Target, chloroplastic thioredoxin-like 4 from rosids: MSIAQKSCMVQRGRANCLGETELYDENEDLCPVECVTEFKTDDELRKVLDKAKETNTLVVVDFYRPSCGSCKYIEQGFSKLCKQSGDQEAPVIFLKHNVIDEYDEQSEVAERLRIKSVPLFHFYKNGVLLEAFATRDKERIDASIHKYTNSESSSTLD

Starting design, a 94-residue minibinder: QDIQARIRRAGPNMSRREFQEIQREFYRQMGPLERQIQALKANEGNWSAGDARRYAQLKEQYYALEDQLHDFEVNFYLQQKRLAKEARGERHHQ

Structure prediction before any mutation:
Amino acid sequence: MSIAQKSCMVQRGRANCLGETELYDENEDLCPVECVTEFKTDDELRKVLDKAKETNTLVVVDFYRPSCGSCKYIEQGFSKLCKQSGDQEAPVIFLKHNVIDEYDEQSEVAERLRIKSVPLFHFYKNGVLLEAFATRDKERIDASIHKYTNSESSSTLD
Amino acid sequence: QDIQARIRRAGPNMSRREFQEIQREFYRQMGPLERQIQALKANEGNWSAGDARRYAQLKEQYYALEDQLHDFEVNFYLQQKRLAKEARGERHHQ
């Protein structure tokens, strides 16, 4: 991967490679990099959680359904948080999961986790689910991200 | 407030229309809270201690409504699955 591709991936989330305008560049300007990574299977989620453990990385998951208006609304805010997280000292992995599989049935992940209504956000650290809630407010998500990535967050809440 | 009483009165076989009407009522109650939160946030650098307390109280109320709405949606999902199962079981139960 070229230096330009690395920069695009590091600046994830800002890499709006809408691409109709490309300058020279399948480089930064044309990179179709999504900051929020989609997964489809339990095995994929487990691999991300296991890898996140190695670096004490918070994992945040947006569970969604394509036909859900509230999911679509918060998706933009979630993506913005992902793009902004590149400036933070503590790493955060942002995932999304469609709770409806290719057969229009509940996904294996949603069935195992007993997810019944979306949007729903999960916060994992060291393989442990720390918090879950539904929200349309990206600030609620951001507050939980800060809570779980900042060992001093409790001292700043006053 | 009245939302929880309305949910109880609708009972275990709520129609999709009534479900949607209650969803809209949640959003109608959440909207004014969101506006007040945004107004305070716009002046965040100049908050009094009273403003900080009011902001926290508004956030708490807003998130409580989000949680109630989520629980309501989950319960409707479970109702829909129960009714679908009963419809299949009625045909094969005898």

The site lay mainly along two stretches of the target. One ran from the loop residues Lys116 and Ser117 to Leu120 in a strand. The other ran from Phe133 through a loop (Ala134 to Asp137) into a helix bearing Glu139 and Arg140. The binder laid its third helix across both, with some support from its second.

All structures and outcomes here were predicted by computer, and none was measured. Each mutant was made from, and compared with, the best design up to that point, called the template.

## Arginine at 59

With arginine in place of Lys59 in the binder's third helix, computed binding stayed about level, and the template was kept. The lysine had formed salt bridges with the target's Asp137 and Glu139, whereas arginine only grazed Glu139, Arg140 and Ala143. Those bridges therefore seemed dispensable, at least while a positive charge remained nearby.

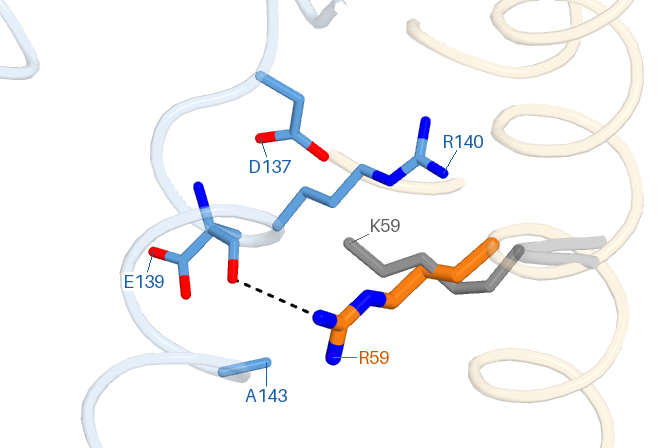
Arginine (orange) in place of binder Lys59 (gray), with target Asp137, Glu139, Arg140 and Ala143 in blue. Each close-up shows one of several predicted models, with close polar atoms joined by dashes; the text goes by what most predictions agree on, which may be fewer bonds.

## Phenylalanine at 63

Phenylalanine in place of Tyr63, one turn along the same helix, underperformed badly in silico. The tyrosine had hydrogen-bonded to target Asp137 and rested against Asp137 and Arg140, but the mutant could not be placed reliably. Since phenylalanine lacks only the hydroxyl, that hydrogen bond was probably an anchor.

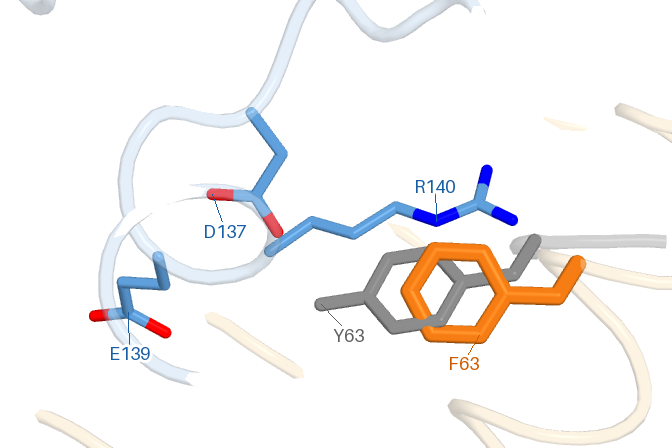
Phenylalanine in place of binder Tyr63, overlaid on the template's pose, with target Asp137, Glu139 and Arg140.

## Leucine at 67

Computed binding fell steeply with leucine in place of Asp67 in the binder's third helix. The aspartate had made a salt bridge with target Arg140, and no dependable complex was predicted without it. Leucine is similarly branched but nonpolar, so it likely left the arginine short of a charged partner.

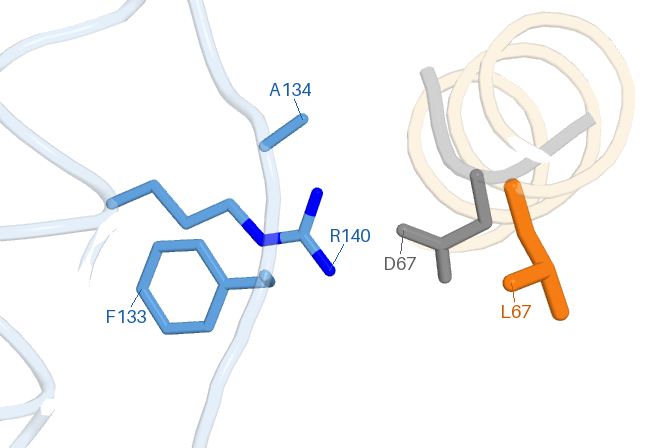
Leucine in place of binder Asp67, overlaid on the template's pose, with target Phe133, Ala134 and Arg140.

## Glutamate at 78

The mutant with glutamate in place of Leu78, farther along the third helix, outperformed the template in silico and replaced it. Leucine had simply leaned on target Lys116, while glutamate formed a salt bridge with it, a plausible source of the gain. Meanwhile, binder Tyr27 lost its hydrogen bond to target Ser70 and its contact with Arg136, suggesting that neither was essential.

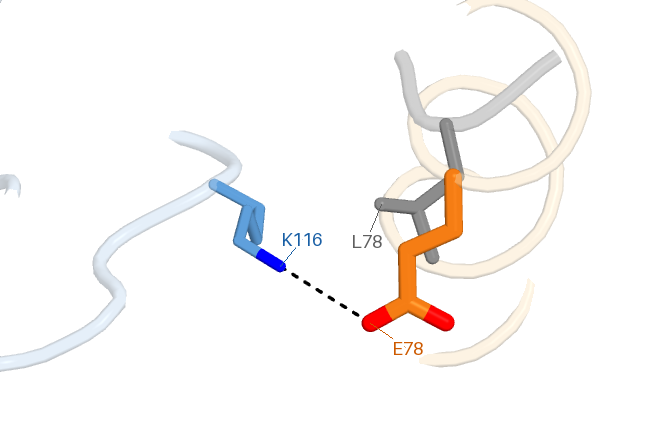
Glutamate in place of binder Leu78, with target Lys116.

## Glutamine at 66

Glutamine in place of Glu66, midway along the third helix, sent computed binding far down. The glutamate had touched and hydrogen-bonded to target Thr135, hydrogen-bonded to the backbone of Arg136 and formed a salt bridge with Arg140. The mutant's position on the target was uncertain. Glutamine keeps the size and can still hydrogen-bond, which pointed to a need for the charged carboxylate.

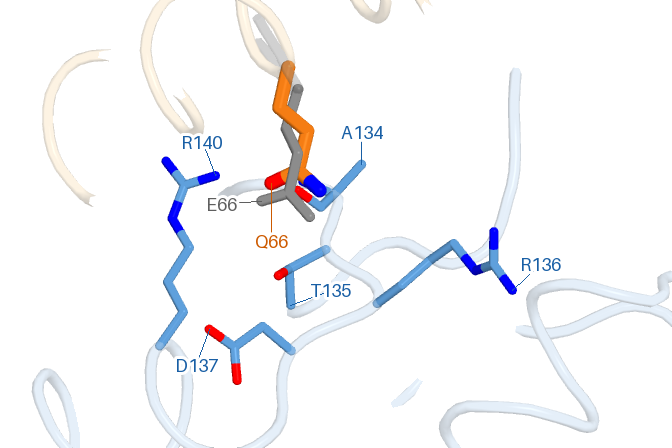
Glutamine in place of binder Glu66, overlaid on the template's pose, with target Ala134, Thr135, Arg136, Asp137 and Arg140.

## Isoleucine at 34

Isoleucine in place of Glu34, in the binder's second helix, made little difference in silico and was not carried forward. Glutamate had only brushed target Tyr73, and isoleucine found no lasting partner, as might be expected at the rim of a site. Binder Tyr55 lost a hydrogen bond to target Glu139, and binder Lys59 lost its salt bridges, again without evident cost.

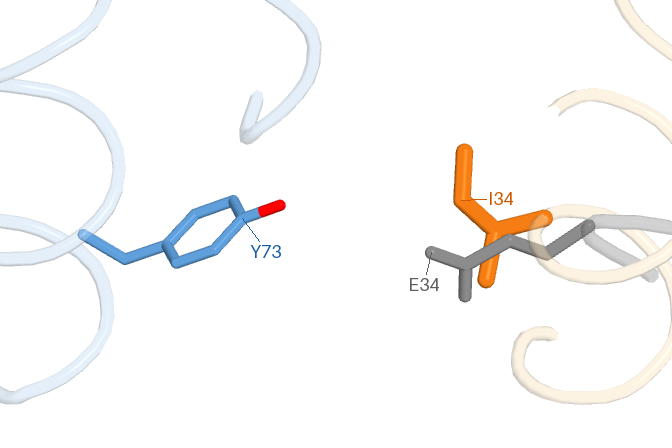
Isoleucine in place of binder Glu34, with target Tyr73.

## Glutamine at 67

With glutamine in place of Asp67, the binder underperformed the template by a wide margin in silico. No reliable arrangement emerged once the acid that had paired with target Arg140 was gone. A polar, neutral side chain had now fared poorly just as leucine had, suggesting that the position needed aspartate's charge and perhaps its short reach.

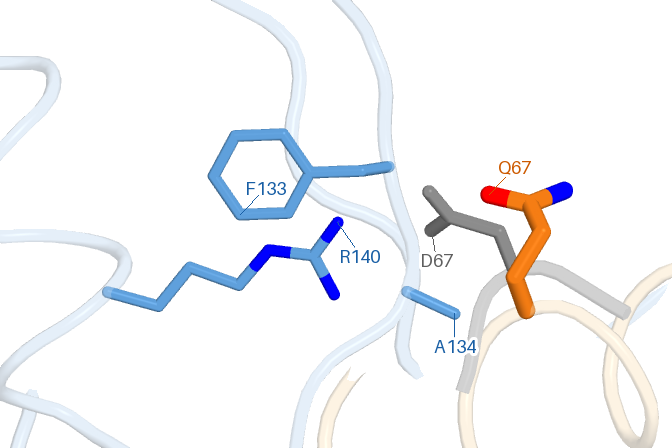
Glutamine in place of binder Asp67, with target Phe133, Ala134 and Arg140.

## Arginine at 73

Computed binding went up with arginine in place of Glu73 in the third helix, and this mutant became the template. Glutamate had hydrogen-bonded to target Ser117, whereas arginine scarcely reached it. The contacts did not explain why reversing the charge helped.

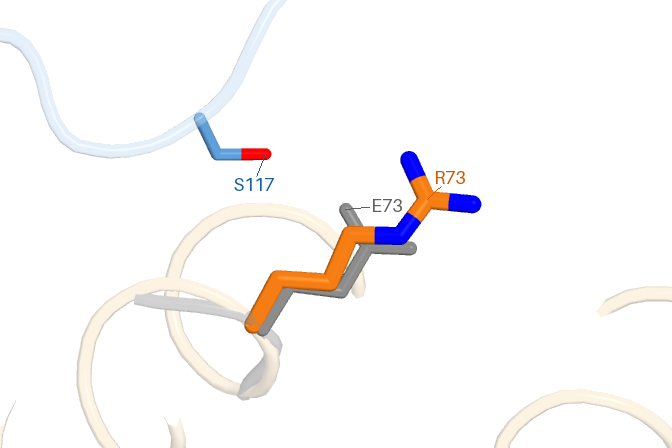
Arginine in place of binder Glu73, with target Ser117.

## Glutamate at 81

Glutamate in place of Lys81, late in the third helix, raised computed binding and joined Arg73 and Glu78 in the template. The lysine had made no persistent contact, but glutamate formed a salt bridge with target Lys116, plausibly turning repulsion into attraction. Binder Glu78 gave up its own bridge to Lys116 while staying in contact, and binder Arg73 gained a hydrogen bond to target Ser117.

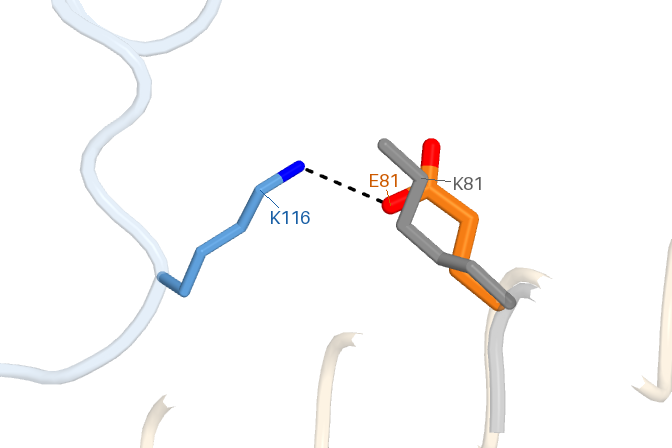
Glutamate in place of binder Lys81, with target Lys116.

## Phenylalanine at 78

A mutant carrying phenylalanine in place of Glu78 greatly underperformed in silico. The glutamate had still lain against target Lys116, and the new complex was too uncertain to interpret. Because leucine had been tolerated here in the starting design, the ring's bulk may have mattered as well as the lost charge.

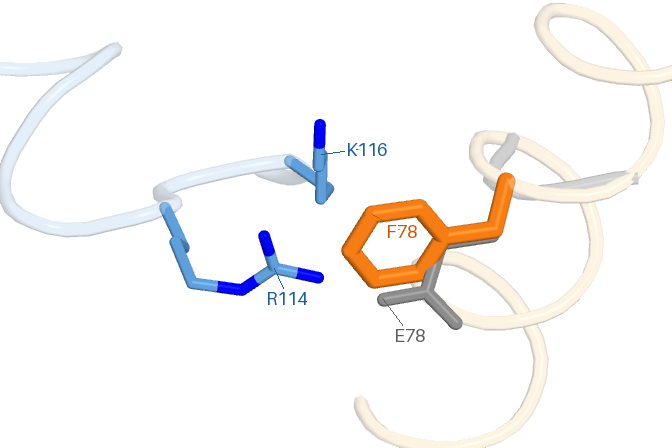
Phenylalanine in place of binder Glu78, overlaid on the template's pose, with target Arg114 and Lys116.

## Isoleucine at 74

Isoleucine in place of Val74, in the third helix, brought computed binding down sharply. Both side chains sat against target Lys116, so the contacts offered no explanation. Isoleucine is only one carbon larger, and a tight fit at this spot was one possible reading.

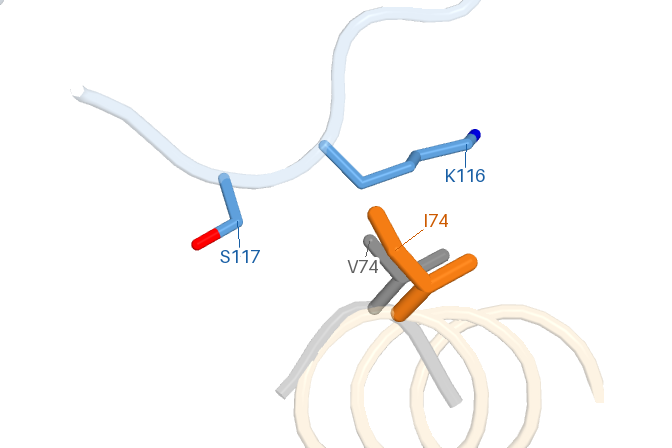
Isoleucine in place of binder Val74, with target Lys116 and Ser117.

## Arginine at 63

With arginine in place of binder Tyr63, computed binding dropped far below the template's. The tyrosine had lain against target Asp137 and Arg140, hydrogen-bonding to the former and, in this template, to the latter's backbone. Arginine could in principle pair with Asp137, yet no convincing complex resulted. It probably could not reproduce the fit of the ring and hydroxyl, and Arg140 may have repelled it.

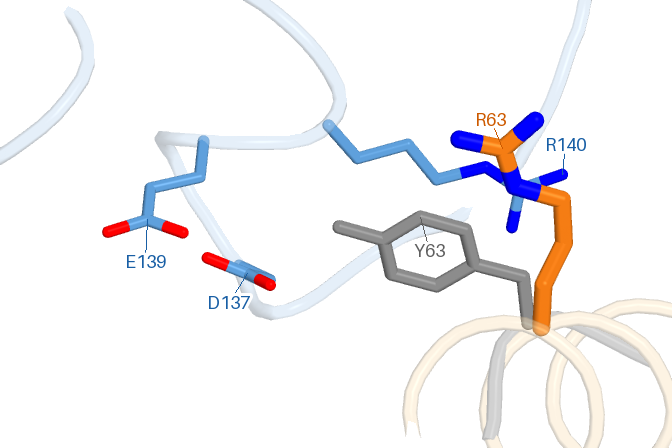
Arginine in place of binder Tyr63, overlaid on the template's pose, with target Asp137, Glu139 and Arg140.

## Glutamate at 63

Glutamate in place of binder Tyr63 underperformed heavily in silico. The model could not settle on a placement, leaving no clear substitute for the tyrosine's contacts with target Asp137 and Arg140. Glutamate cannot normally donate a hydrogen bond to an aspartate and would tend to repel it. Together, the substitutions here suggested that both the ring and its hydroxyl were needed.

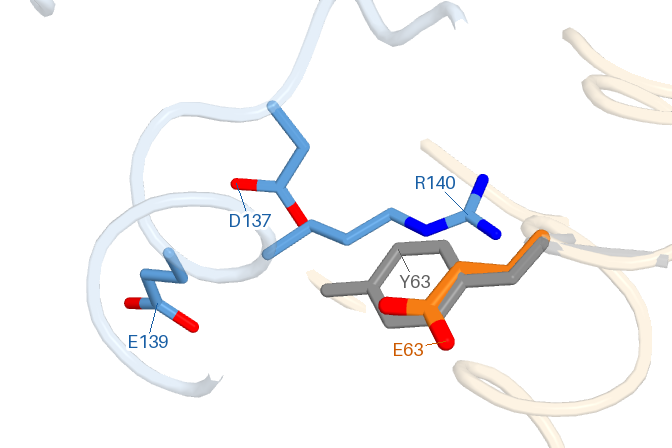
Glutamate in place of binder Tyr63, overlaid on the template's pose, with target Asp137, Glu139 and Arg140.

## Tyrosine at 59

Tyrosine in place of binder Lys59 caused a large fall in computed binding. Lysine had bridged to target Asp137 and Glu139, and the mutant had no trustworthy fit. Since arginine had lost those bridges harmlessly, the likelier trouble was a rigid ring, or the absence of any positive charge, beside this acidic patch.

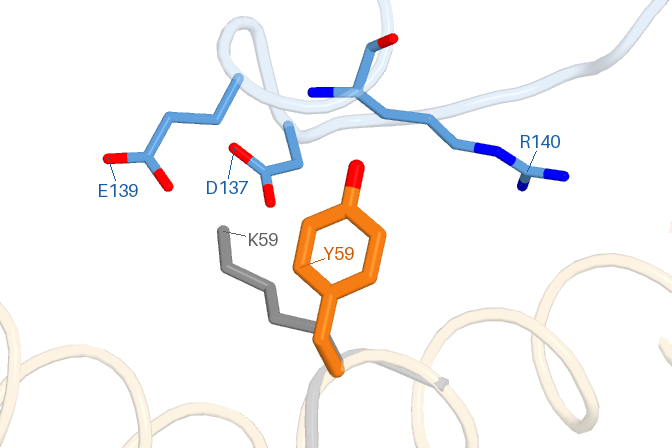
Tyrosine in place of binder Lys59, overlaid on the template's pose, with target Asp137, Glu139 and Arg140.

## Asparagine at 70

In silico, asparagine in place of His70 in the third helix underperformed severely. Histidine had nestled against target Ser117, Leu120 and Ala134, spanning both stretches of the site, while the mutant's placement was unresolved. Asparagine can mimic some of histidine's hydrogen bonding but was probably too small to fill the ring's space.

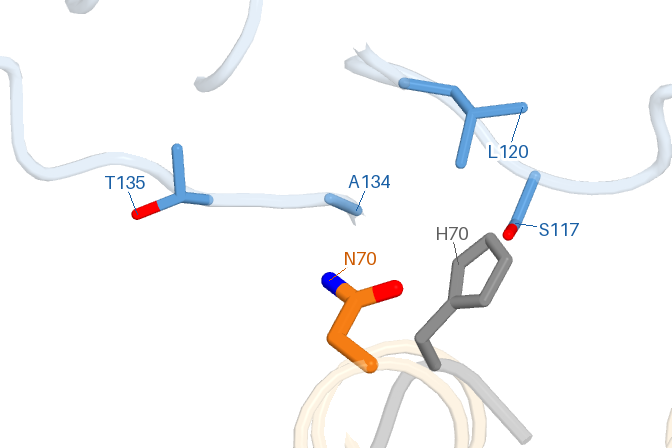
Asparagine in place of binder His70, with target Ser117, Leu120, Ala134 and Thr135.

## The resulting design

The best design carried arginine in place of Glu73, glutamate in place of Leu78 and glutamate in place of Lys81. It far outperformed the starting design in silico, and its interface was predicted with confidence.

Its sequence: QDIQARIRRAGPNMSRREFQEIQREFYRQMGPLERQIQALKANEGNWSAGDARRYAQLKEQYYALEDQLHDFRVNFYEQQERLAKEARGERHHQ

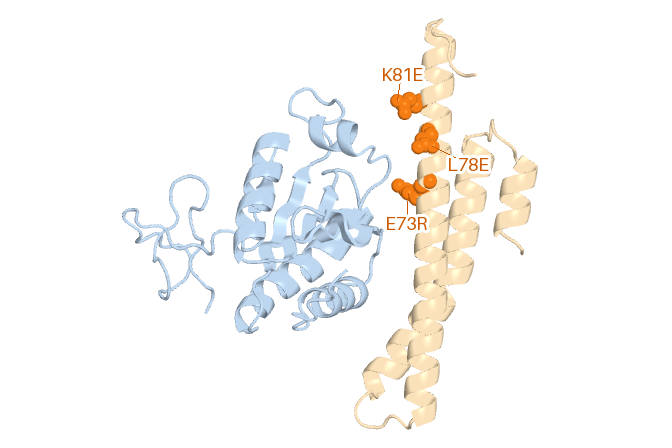
The whole final complex, with the target pale blue, the binder pale orange and the substituted Arg73, Glu78 and Glu81 as orange spheres.

The predictions favored an interface carried by the binder's third helix. Facing target Thr135 to Arg140, they called for tyrosine at 63, with both ring and hydroxyl, and for the acids Glu66 and Asp67 around Arg140. Histidine at 70 suited the surface between the two stretches. A long, positive side chain, either lysine or arginine, suited position 59 near target Asp137 and Glu139.

The gains all came beside target Lys116 and Ser117, where the predictions preferred binder glutamates at 78 and 81, a compact valine at 74 and, for unclear reasons, arginine at 73. Binder Lys41, Tyr55 and Tyr77 also made contacts but were never varied, and position 34 was indifferent to the one substitution tried.

The predictions argued against neutralizing binder position 66 or 67, replacing Tyr63, shrinking His70, enlarging Val74, or putting an aromatic ring at 59 or 78. Even conservative substitutions along this face could be very costly to computed binding.